Side-chain changes in a minibinder against a STAS/SEC14 protein

The target was a STAS/SEC14 domain-containing protein from Rhodobacterales.

Target sequence: MFELIQPTPQNLIAVKAVGKIEDADYKTVLALAVDRMVAEQGKARLVFEIGYEFDGFTAHAALDDAVLGIEHWRDFEKIALVTDHSWIAGAVRMFAPYMPAQVKLFGLHQRDDALAWASN

Starting binder: SLERKRIRLSVRRQFKDMVDAGGYNPDDLINLMIRVVKKYVPGSMDFAEKVTPIIRGVVKDKRREGKSSEDINIIVLLFILQFLTVVILTQ

Predicted complex (target, then binder):
């Protein structure tokens, strides 16, 4: 599931992945929040934390993640990835330069820095 | 563009069909990625060839960590889908 990170600035969506992330988690939590923020503010800002309580994605959740990225390709202003998972860090470093959003990687101990950076 | 949208939907369908059928492994996902690049974004074949050993390195590391075959497949799927999103939308 996605847990909301509280307190969260109004210009920011901040979520933590906990347990197994399923198709419904993307559709009902993340996609809805992004759609609302883009409709209301024109752009979205995201803090996405993947820590040690994360137990993976379902394959359909992975497909929905790709759909969200495509549908909002130019709608993100800032994306902070908060994780110590080395394979995620590697993917971010590889793909971030091609994305229109500002994308930044933070360690799990730097959540507050990520929230400050994404909301600024 | 409509053409990029059609390509993205076709690519999503192909990966969804493989996932729904089950019984696939990381090499099946990598081979599908390569077929997609060759068909739709052949100018990105050099990039796909560079990404392939990186994906295989992640598979090797996760097997060494004791991750399940299912979890490894999903990690590879995520990596490939992000790669394809980038190359389709930047070409």
């Amino acid at each position: 599931m996605f847990e909301l990170i509280q307190p969260t600035p109004q210009n920011l969506i901040a979520v933590k992945a906990v347990g197994k992330i399923e198709d419904a988690d993307y559709k009902t939590v993340l996609a809805l929040a992004v759609d609302r923020m883009v409709a209301e503010q024109g752009k979205a800002r995201l803090v996405f934390e993947i820590g040690y309580e994360f137990d993976g994605f379902t394959a359909h959740a992975a497909l929905d993640d790709a759909v969200l990225g495509i549908e909002h390709w130019r709608d993100f202003e800032k994306i902070a990835l908060v994780t110590d998972h080395s394979w995620i860090a590697g993917a971010v470093r590889m793909f971030a330069p091609y994305m229109p959003a500002q994308v930044k990687l933070f360690g799990l101990h730097q959540r507050d820095d990520a929230l400050a950076w994404a909301s600024n | 563009s409509l053409e990029r949208k059609r390509i993205r939907l076709s690519v999503r369908r192909q990966f969804k069909d493989m996932v729904d059928a089950g019984g696939y492994n990381p090499d099946d996902l990598i081979n599908l990625m390569i077929r997609v690049v060759k068909k739709y974004v052949p100018g990105s074949m050099d990039f796909a060839e560079k990404v392939t050993p990186i994906i295989r390195g992640v598979v090797k590391d996760k097997r060494r960590e004791g991750k399940s075959s299912e979890d490894i497949n999903i990690i590879v799927l995520l990596f490939i889908l992000q790669f394809l999103t980038v190359v389709i939308l930047t070409q």

All structures and binding outcomes here were predicted by a computer model, not measured.

1. The first variant combined Phe79Ile and Gln82Ala in binder helix 4. Phe79 had rested against target Ala91, Met94 and Phe95, and Gln82 against Phe95. The pair likely made a looser binder than the starting design. Ala82 still reached target Phe95, but Ile79 touched only Trp87, suggesting that a hydrophobic patch had lost some cover.

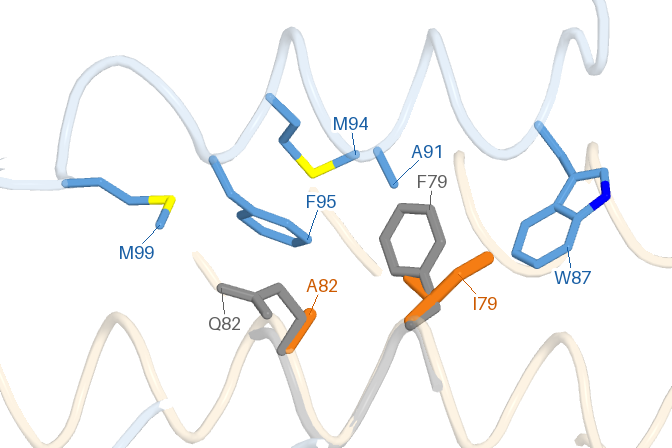
Phe79Ile and Gln82Ala near target Trp87, Met94 and Phe95, with old side chains gray, new ones orange and target residues blue. Each close-up shows one of several predicted models, with close polar atoms joined by dashes; some don't hold up in repeat predictions, and the text doesn't count them.

2. Leu81Pro replaced a helix 4 leucine that lay against target Leu63 and Ala66. The predicted interface was far worse than that of the starting design. Pro81 kept only Ala66, and although binder Gln82 gained a hydrogen bond to target Asp65, contacts with target Lys20 and Phe95 were lost elsewhere. Proline lacks a backbone amide hydrogen and probably distorted the helix.

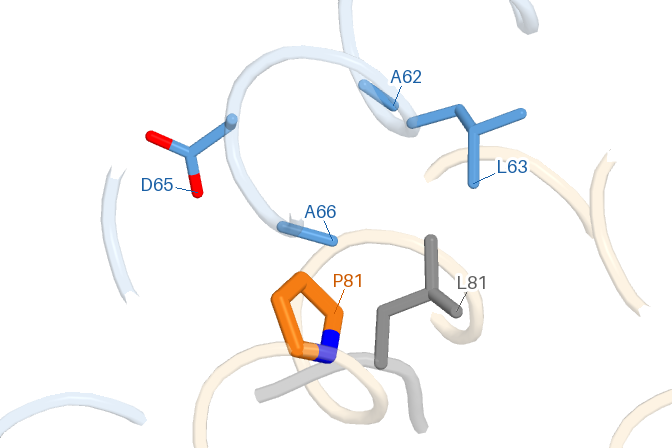
Leu81Pro beside target Leu63, Asp65 and Ala66.

3. Leu81Tyr and Val86Ile changed the same leucine and a helix 4 valine touching target Phe95 and Tyr98. Made together, they would probably have compromised binding. Both positions kept their partners, and target Trp73 met Ile86 while parting from binder Thr85. The contacts did not clearly explain the decline, though the extra bulk may have fitted poorly.

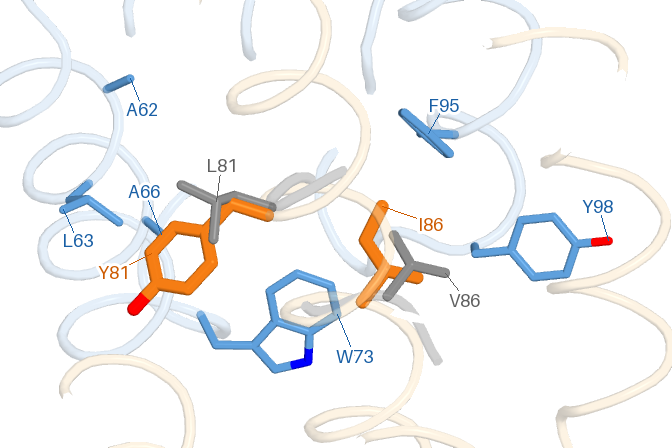
Leu81Tyr and Val86Ile with target Leu63, Ala66, Trp73 and Tyr98.

4. The binder was altered by Leu81Tyr and Thr90Asp. Leu81 had covered target Leu63 and Ala66, while Thr90, late in helix 4, had only grazed Trp73 and Tyr98. The predicted grip loosened greatly, and the model could not place the binder reliably. Crowding at 81 or a charge beside aromatic rings might have been responsible.

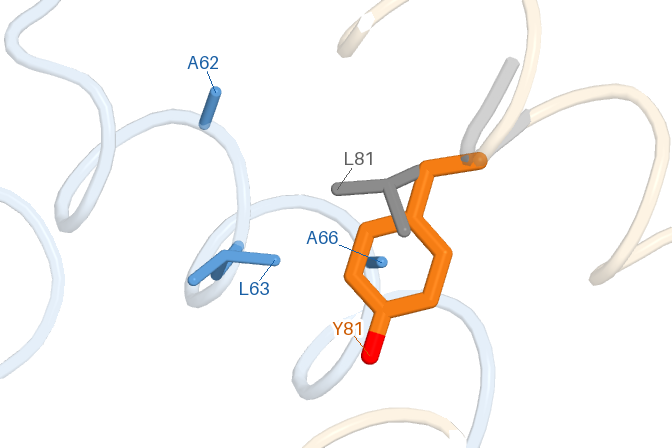
Leu81Tyr near target Ala62, Leu63 and Ala66.

5. Lys62Arg changed a helix 3 residue lying on target Trp87, and Val86Leu changed the valine beside target Phe95 and Tyr98. With these, the modelled association seemed to deteriorate. The old contacts survived, Leu86 added target Trp73, and binder Gln82 hydrogen-bonded to target Asp65, so the contacts left the result unexplained.

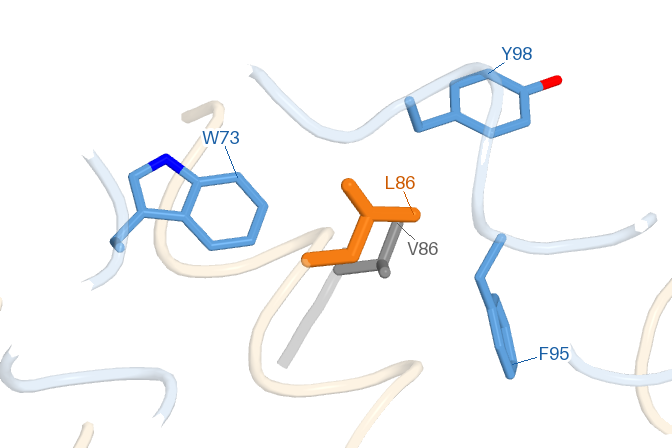
Val86Leu among target Trp73, Phe95 and Tyr98.

6. Asp20Lys replaced the helix 1 aspartate that hydrogen-bonded to target His60, and Leu81Ile reshaped the side chain on target Leu63 and Ala66. They likely made the binder far looser than the best design so far. No dependable bound arrangement emerged. Reversing the charge may have broken the hydrogen bond, and isoleucine, branched next to the backbone, generally suits helices less well than leucine.

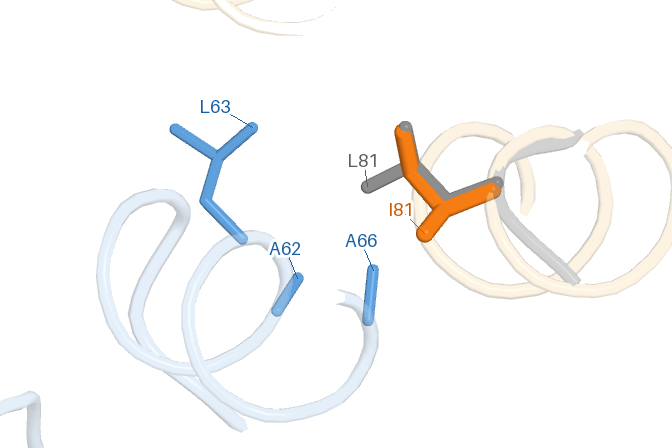
Leu81Ile laid onto the earlier design's pose, near target Leu63 and Ala66.

7. Ile74Ala shortened a helix 4 side chain that touched target Phe57, Thr58 and Ala59. The computed interface was better than that of the starting design, and the change was carried forward. Ala74 kept Phe57, while binder Val19, Ile75 and Leu78 newly reached target Leu63, Phe57 and Asp65, respectively. Removing a stiff, branched group beside the target's loop probably let the binder settle more snugly.

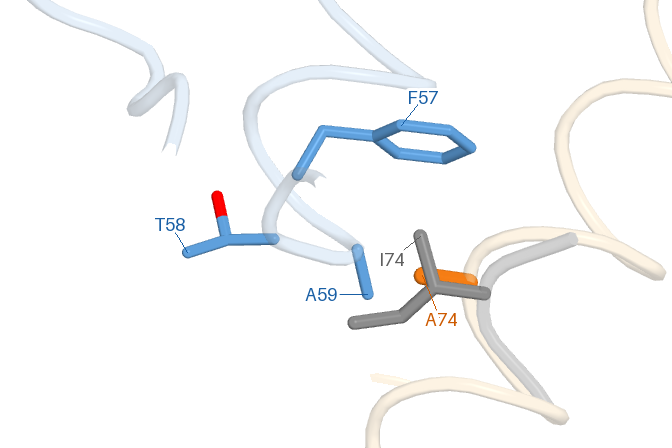
Ile74Ala beside target Phe57, Thr58 and Ala59.

8. Phe47Tyr added a hydroxyl to a helix 3 ring nestled among target Met94, Phe95 and Tyr98, while Ala74Leu enlarged the residue on target Phe57. Together they would probably have compromised binding severely. The binder's placement became too uncertain to read contacts. A buried hydroxyl or renewed branched bulk at 74 could have caused this.

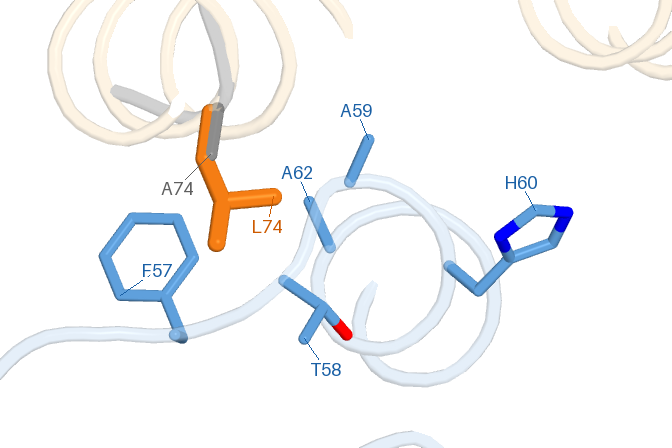
Ala74Leu laid onto the earlier design's pose, near target Phe57, Thr58 and Ala59.

9. Helix 1 was altered by Lys5Ile and Val19Met. Lys5 had touched target Ile70, and Val19 had touched target Ala59 and Leu63. The binder's predicted grip loosened. Ile5 found no lasting partner, Met19 traded Leu63 for target His60, and binder Asp20 lost its hydrogen bond to that histidine. The longer methionine may have intruded on this polar pairing.

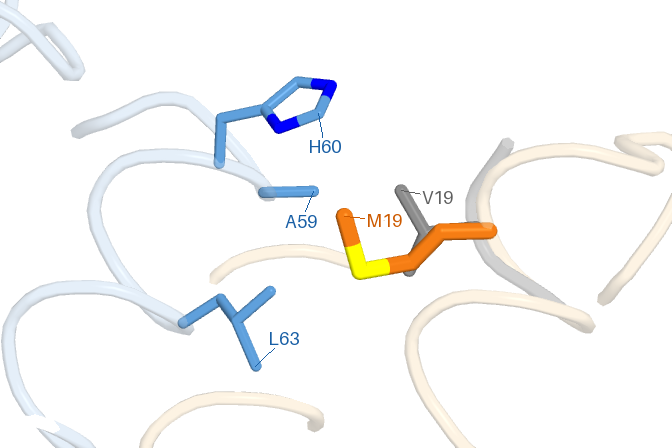
Val19Met near target Ala59, His60 and Leu63.

10. Val58Gly removed a helix 3 side chain lying on target Trp87, and Asp71Pro replaced the helix 4 salt-bridge partner of target Lys20. With both, the modelled association seemed to deteriorate sharply, leaving no trustworthy complex. Glycine and proline both tend to destabilize helices, so the binder's own fold may have suffered.

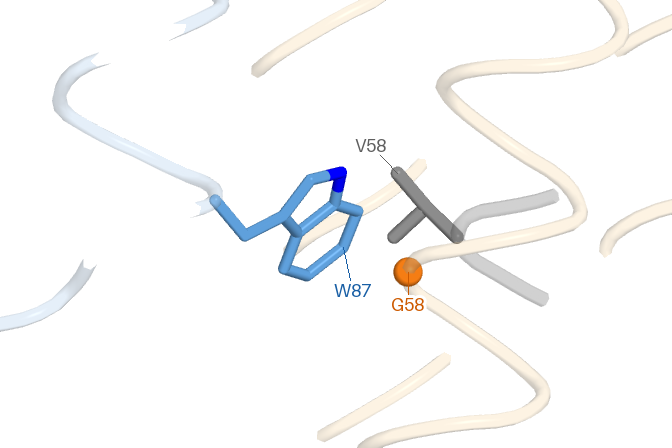
Val58Gly beside target Trp87.

11. Ile54Tyr in helix 3 was paired with Phe79Ile. Ile54 had touched target Met94, and Phe79 had covered target Ala91, Met94 and Phe95. The pair likely made a tighter binder than the best design so far, and both were kept. Tyr54 lay against target Gly90 and Met94 and hydrogen-bonded to the backbone of Trp87 and Ala91, while Ile79 met Trp87 and Phe95. The tyrosine plausibly covered surface left bare in variant 1, although neither change was tested alone.

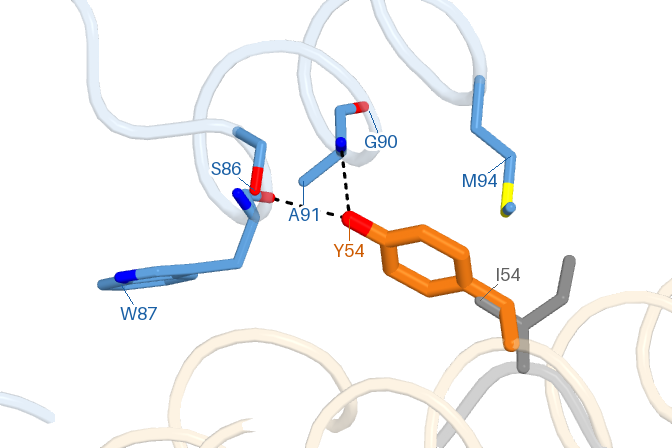
Ile54Tyr with target Trp87, Gly90, Ala91 and Met94.

12. Ala74Glu put a charge where alanine had touched target Phe57. The predicted interface was about equal to that of the best design so far, so alanine stayed. Glu74 formed a salt bridge with target Lys20 and touched Thr58 and Ala59. Shifts elsewhere, including binder Val19 leaving target Leu63 and binder Ile75 leaving target Phe57, may have cancelled the gain.

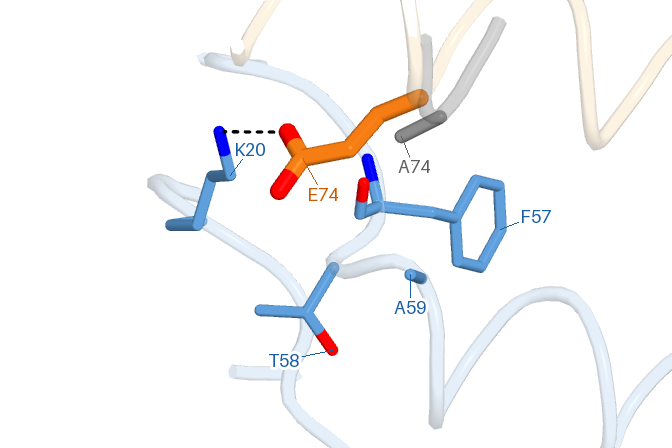
Ala74Glu near target Lys20, Phe57, Thr58 and Ala59.

13. Phe15Arg replaced a helix 1 ring that only brushed target Leu63. This change would probably have compromised binding severely. Arg15 held no stable contact with the target. Although helix 4 gained contacts, binder Lys5 and Leu9 left target Ile70, and binder Arg12 lost its hydrogen bond to the Leu63 backbone. The phenylalanine may have braced helix 1 from within the binder.

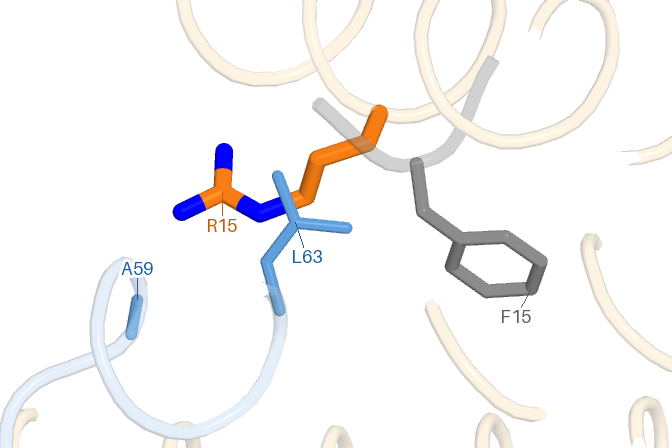
Phe15Arg near target Ala59 and Leu63.

14. The binder was altered by Leu9Lys and Asp71Glu. Leu9 in helix 1 had touched target Ile70, and Asp71 had paired with target Lys20. The predicted grip stayed about as it was, and neither change was kept. Lys9 had no regular partner, Glu71 merely skimmed target Gly56, and other helix 1 contacts lapsed. These losses did not explain the tie, but suggested that the Lys20 salt bridge was dispensable.

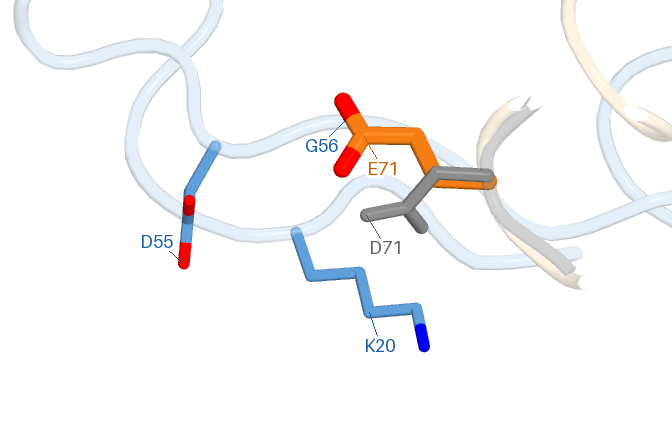
Asp71Glu near target Lys20, Asp55 and Gly56.

15. Arg12Glu in helix 1 came with Thr85Gly in helix 4. Arg12 had touched target Leu63 and Val67, hydrogen-bonded to the Leu63 backbone and formed a salt bridge with Asp64; Thr85 had rested on target Trp73. With these changes, the modelled association seemed to improve, and both were carried forward. Glu12 kept only the nonpolar contacts and Gly85 hardly reached Trp73, but binder Leu89 gained target Ile70 and a backbone hydrogen bond to Trp73. The end of helix 4 may have drawn closer, though neither change could be credited separately.

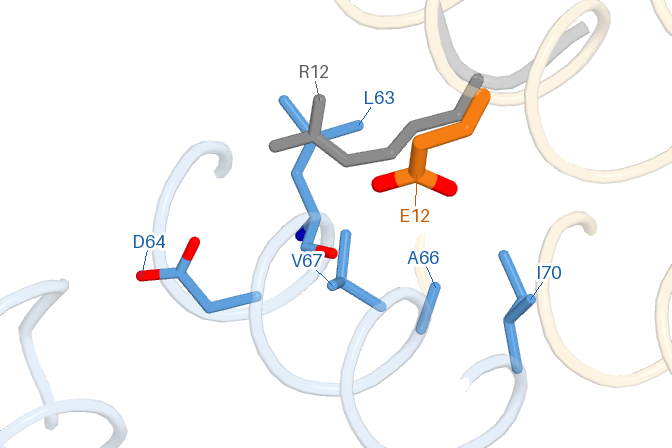
Arg12Glu beside target Leu63, Asp64 and Val67.

16. Glu12Val replaced the glutamate lying along target Leu63 and Val67. It likely made the binder looser than the best design so far. Val12 made only glancing contacts, and binder Leu89 lost its backbone hydrogen bond to target Trp73. Reach apparently mattered more than hydrophobicity here, since both arginine and glutamate had extended to this surface.

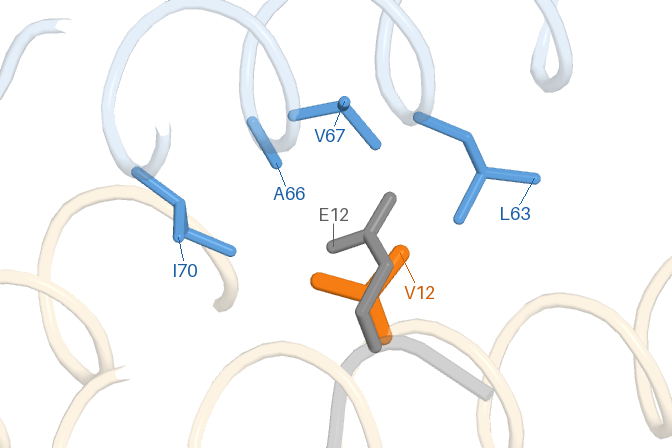
Glu12Val near target Leu63, Ala66, Val67 and Ile70.

17. Arg8Ala trimmed a helix 1 arginine resting on target Ile70. The computed interface was better than that of the best design so far, and the change was kept. Ala8 still touched Ile70, and binder Lys5 gained a hydrogen bond to the backbone of target Glu71, although helix 4 lost hydrogen bonds to target Trp73 and Tyr98. A small, helix-favoring residue probably suited this nonpolar spot better than a long, charged one.

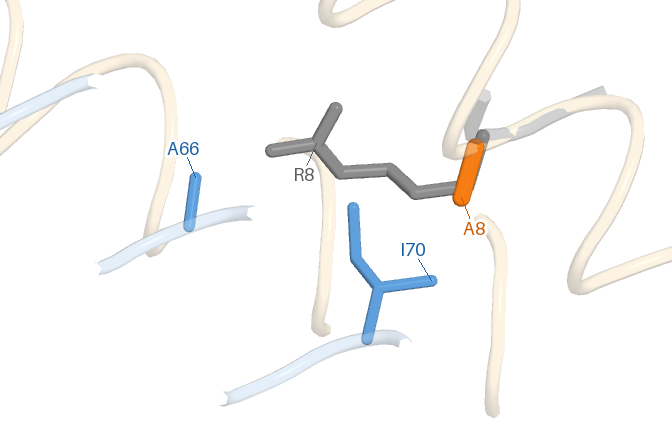
Arg8Ala beside target Ala66 and Ile70.

18. Lys5Arg exchanged the lysine that touched target Ile70 and hydrogen-bonded to the backbone of target Glu71. With it, the modelled association seemed to hold, and lysine stayed. Arg5 only grazed both residues, suggesting that those contacts contributed little.

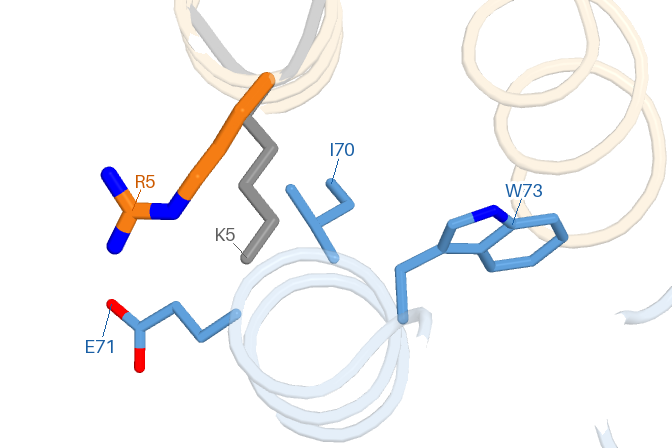
Lys5Arg near target Ile70, Glu71 and Trp73.

The best design overall was variant 17, carrying Arg8Ala, Arg12Glu, Ile54Tyr, Ile74Ala, Phe79Ile and Thr85Gly. It was predicted to bind far better than the starting design, with a confidently modelled interface.

Final binder: SLERKRIALSVERQFKDMVDAGGYNPDDLINLMIRVVKKYVPGSMDFAEKVTPYIRGVVKDKRREGKSSEDINAIVLLIILQFLGVVILTQ

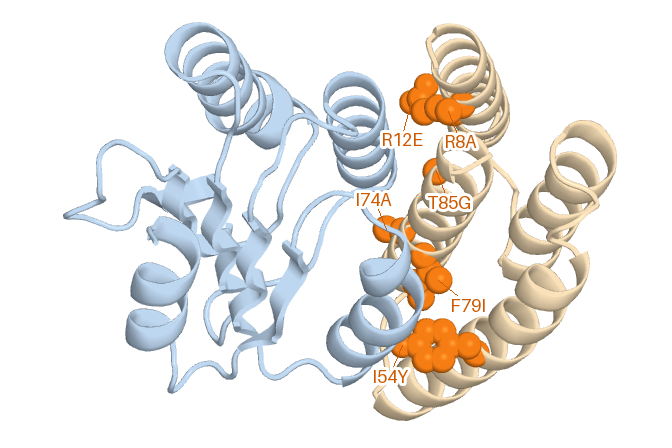
The whole final complex, with the target pale blue, the binder pale orange and side chains that differ from the start as orange spheres.

The predictions favored a largely hydrophobic face on intact helices. Binder Leu77, Leu78 and Leu81 covered the target from Phe57 to Ala66, and Leu89 met target Ile70 and Trp73. Binder Phe47, Val58, Ile79, Phe83 and Val86 covered the target patch of Trp87, Met94, Phe95 and Tyr98. Tyrosine at 54, paired with isoleucine at 79, added hydrogen bonds to the target backbone, while binder Asp20 held target His60. The model also preferred alanine at binder position 8, alanine or glutamate at 74, and glutamate at 12 alongside glycine at 85.

The predictions disfavored proline at 81, valine at 12, branched bulk at 74 and arginine in place of the seemingly structural Phe15. Other replacements of Leu81, larger residues at 19 or 86, and glycine at 58 with proline at 71 also fared worse, though only paired changes supported those cautions.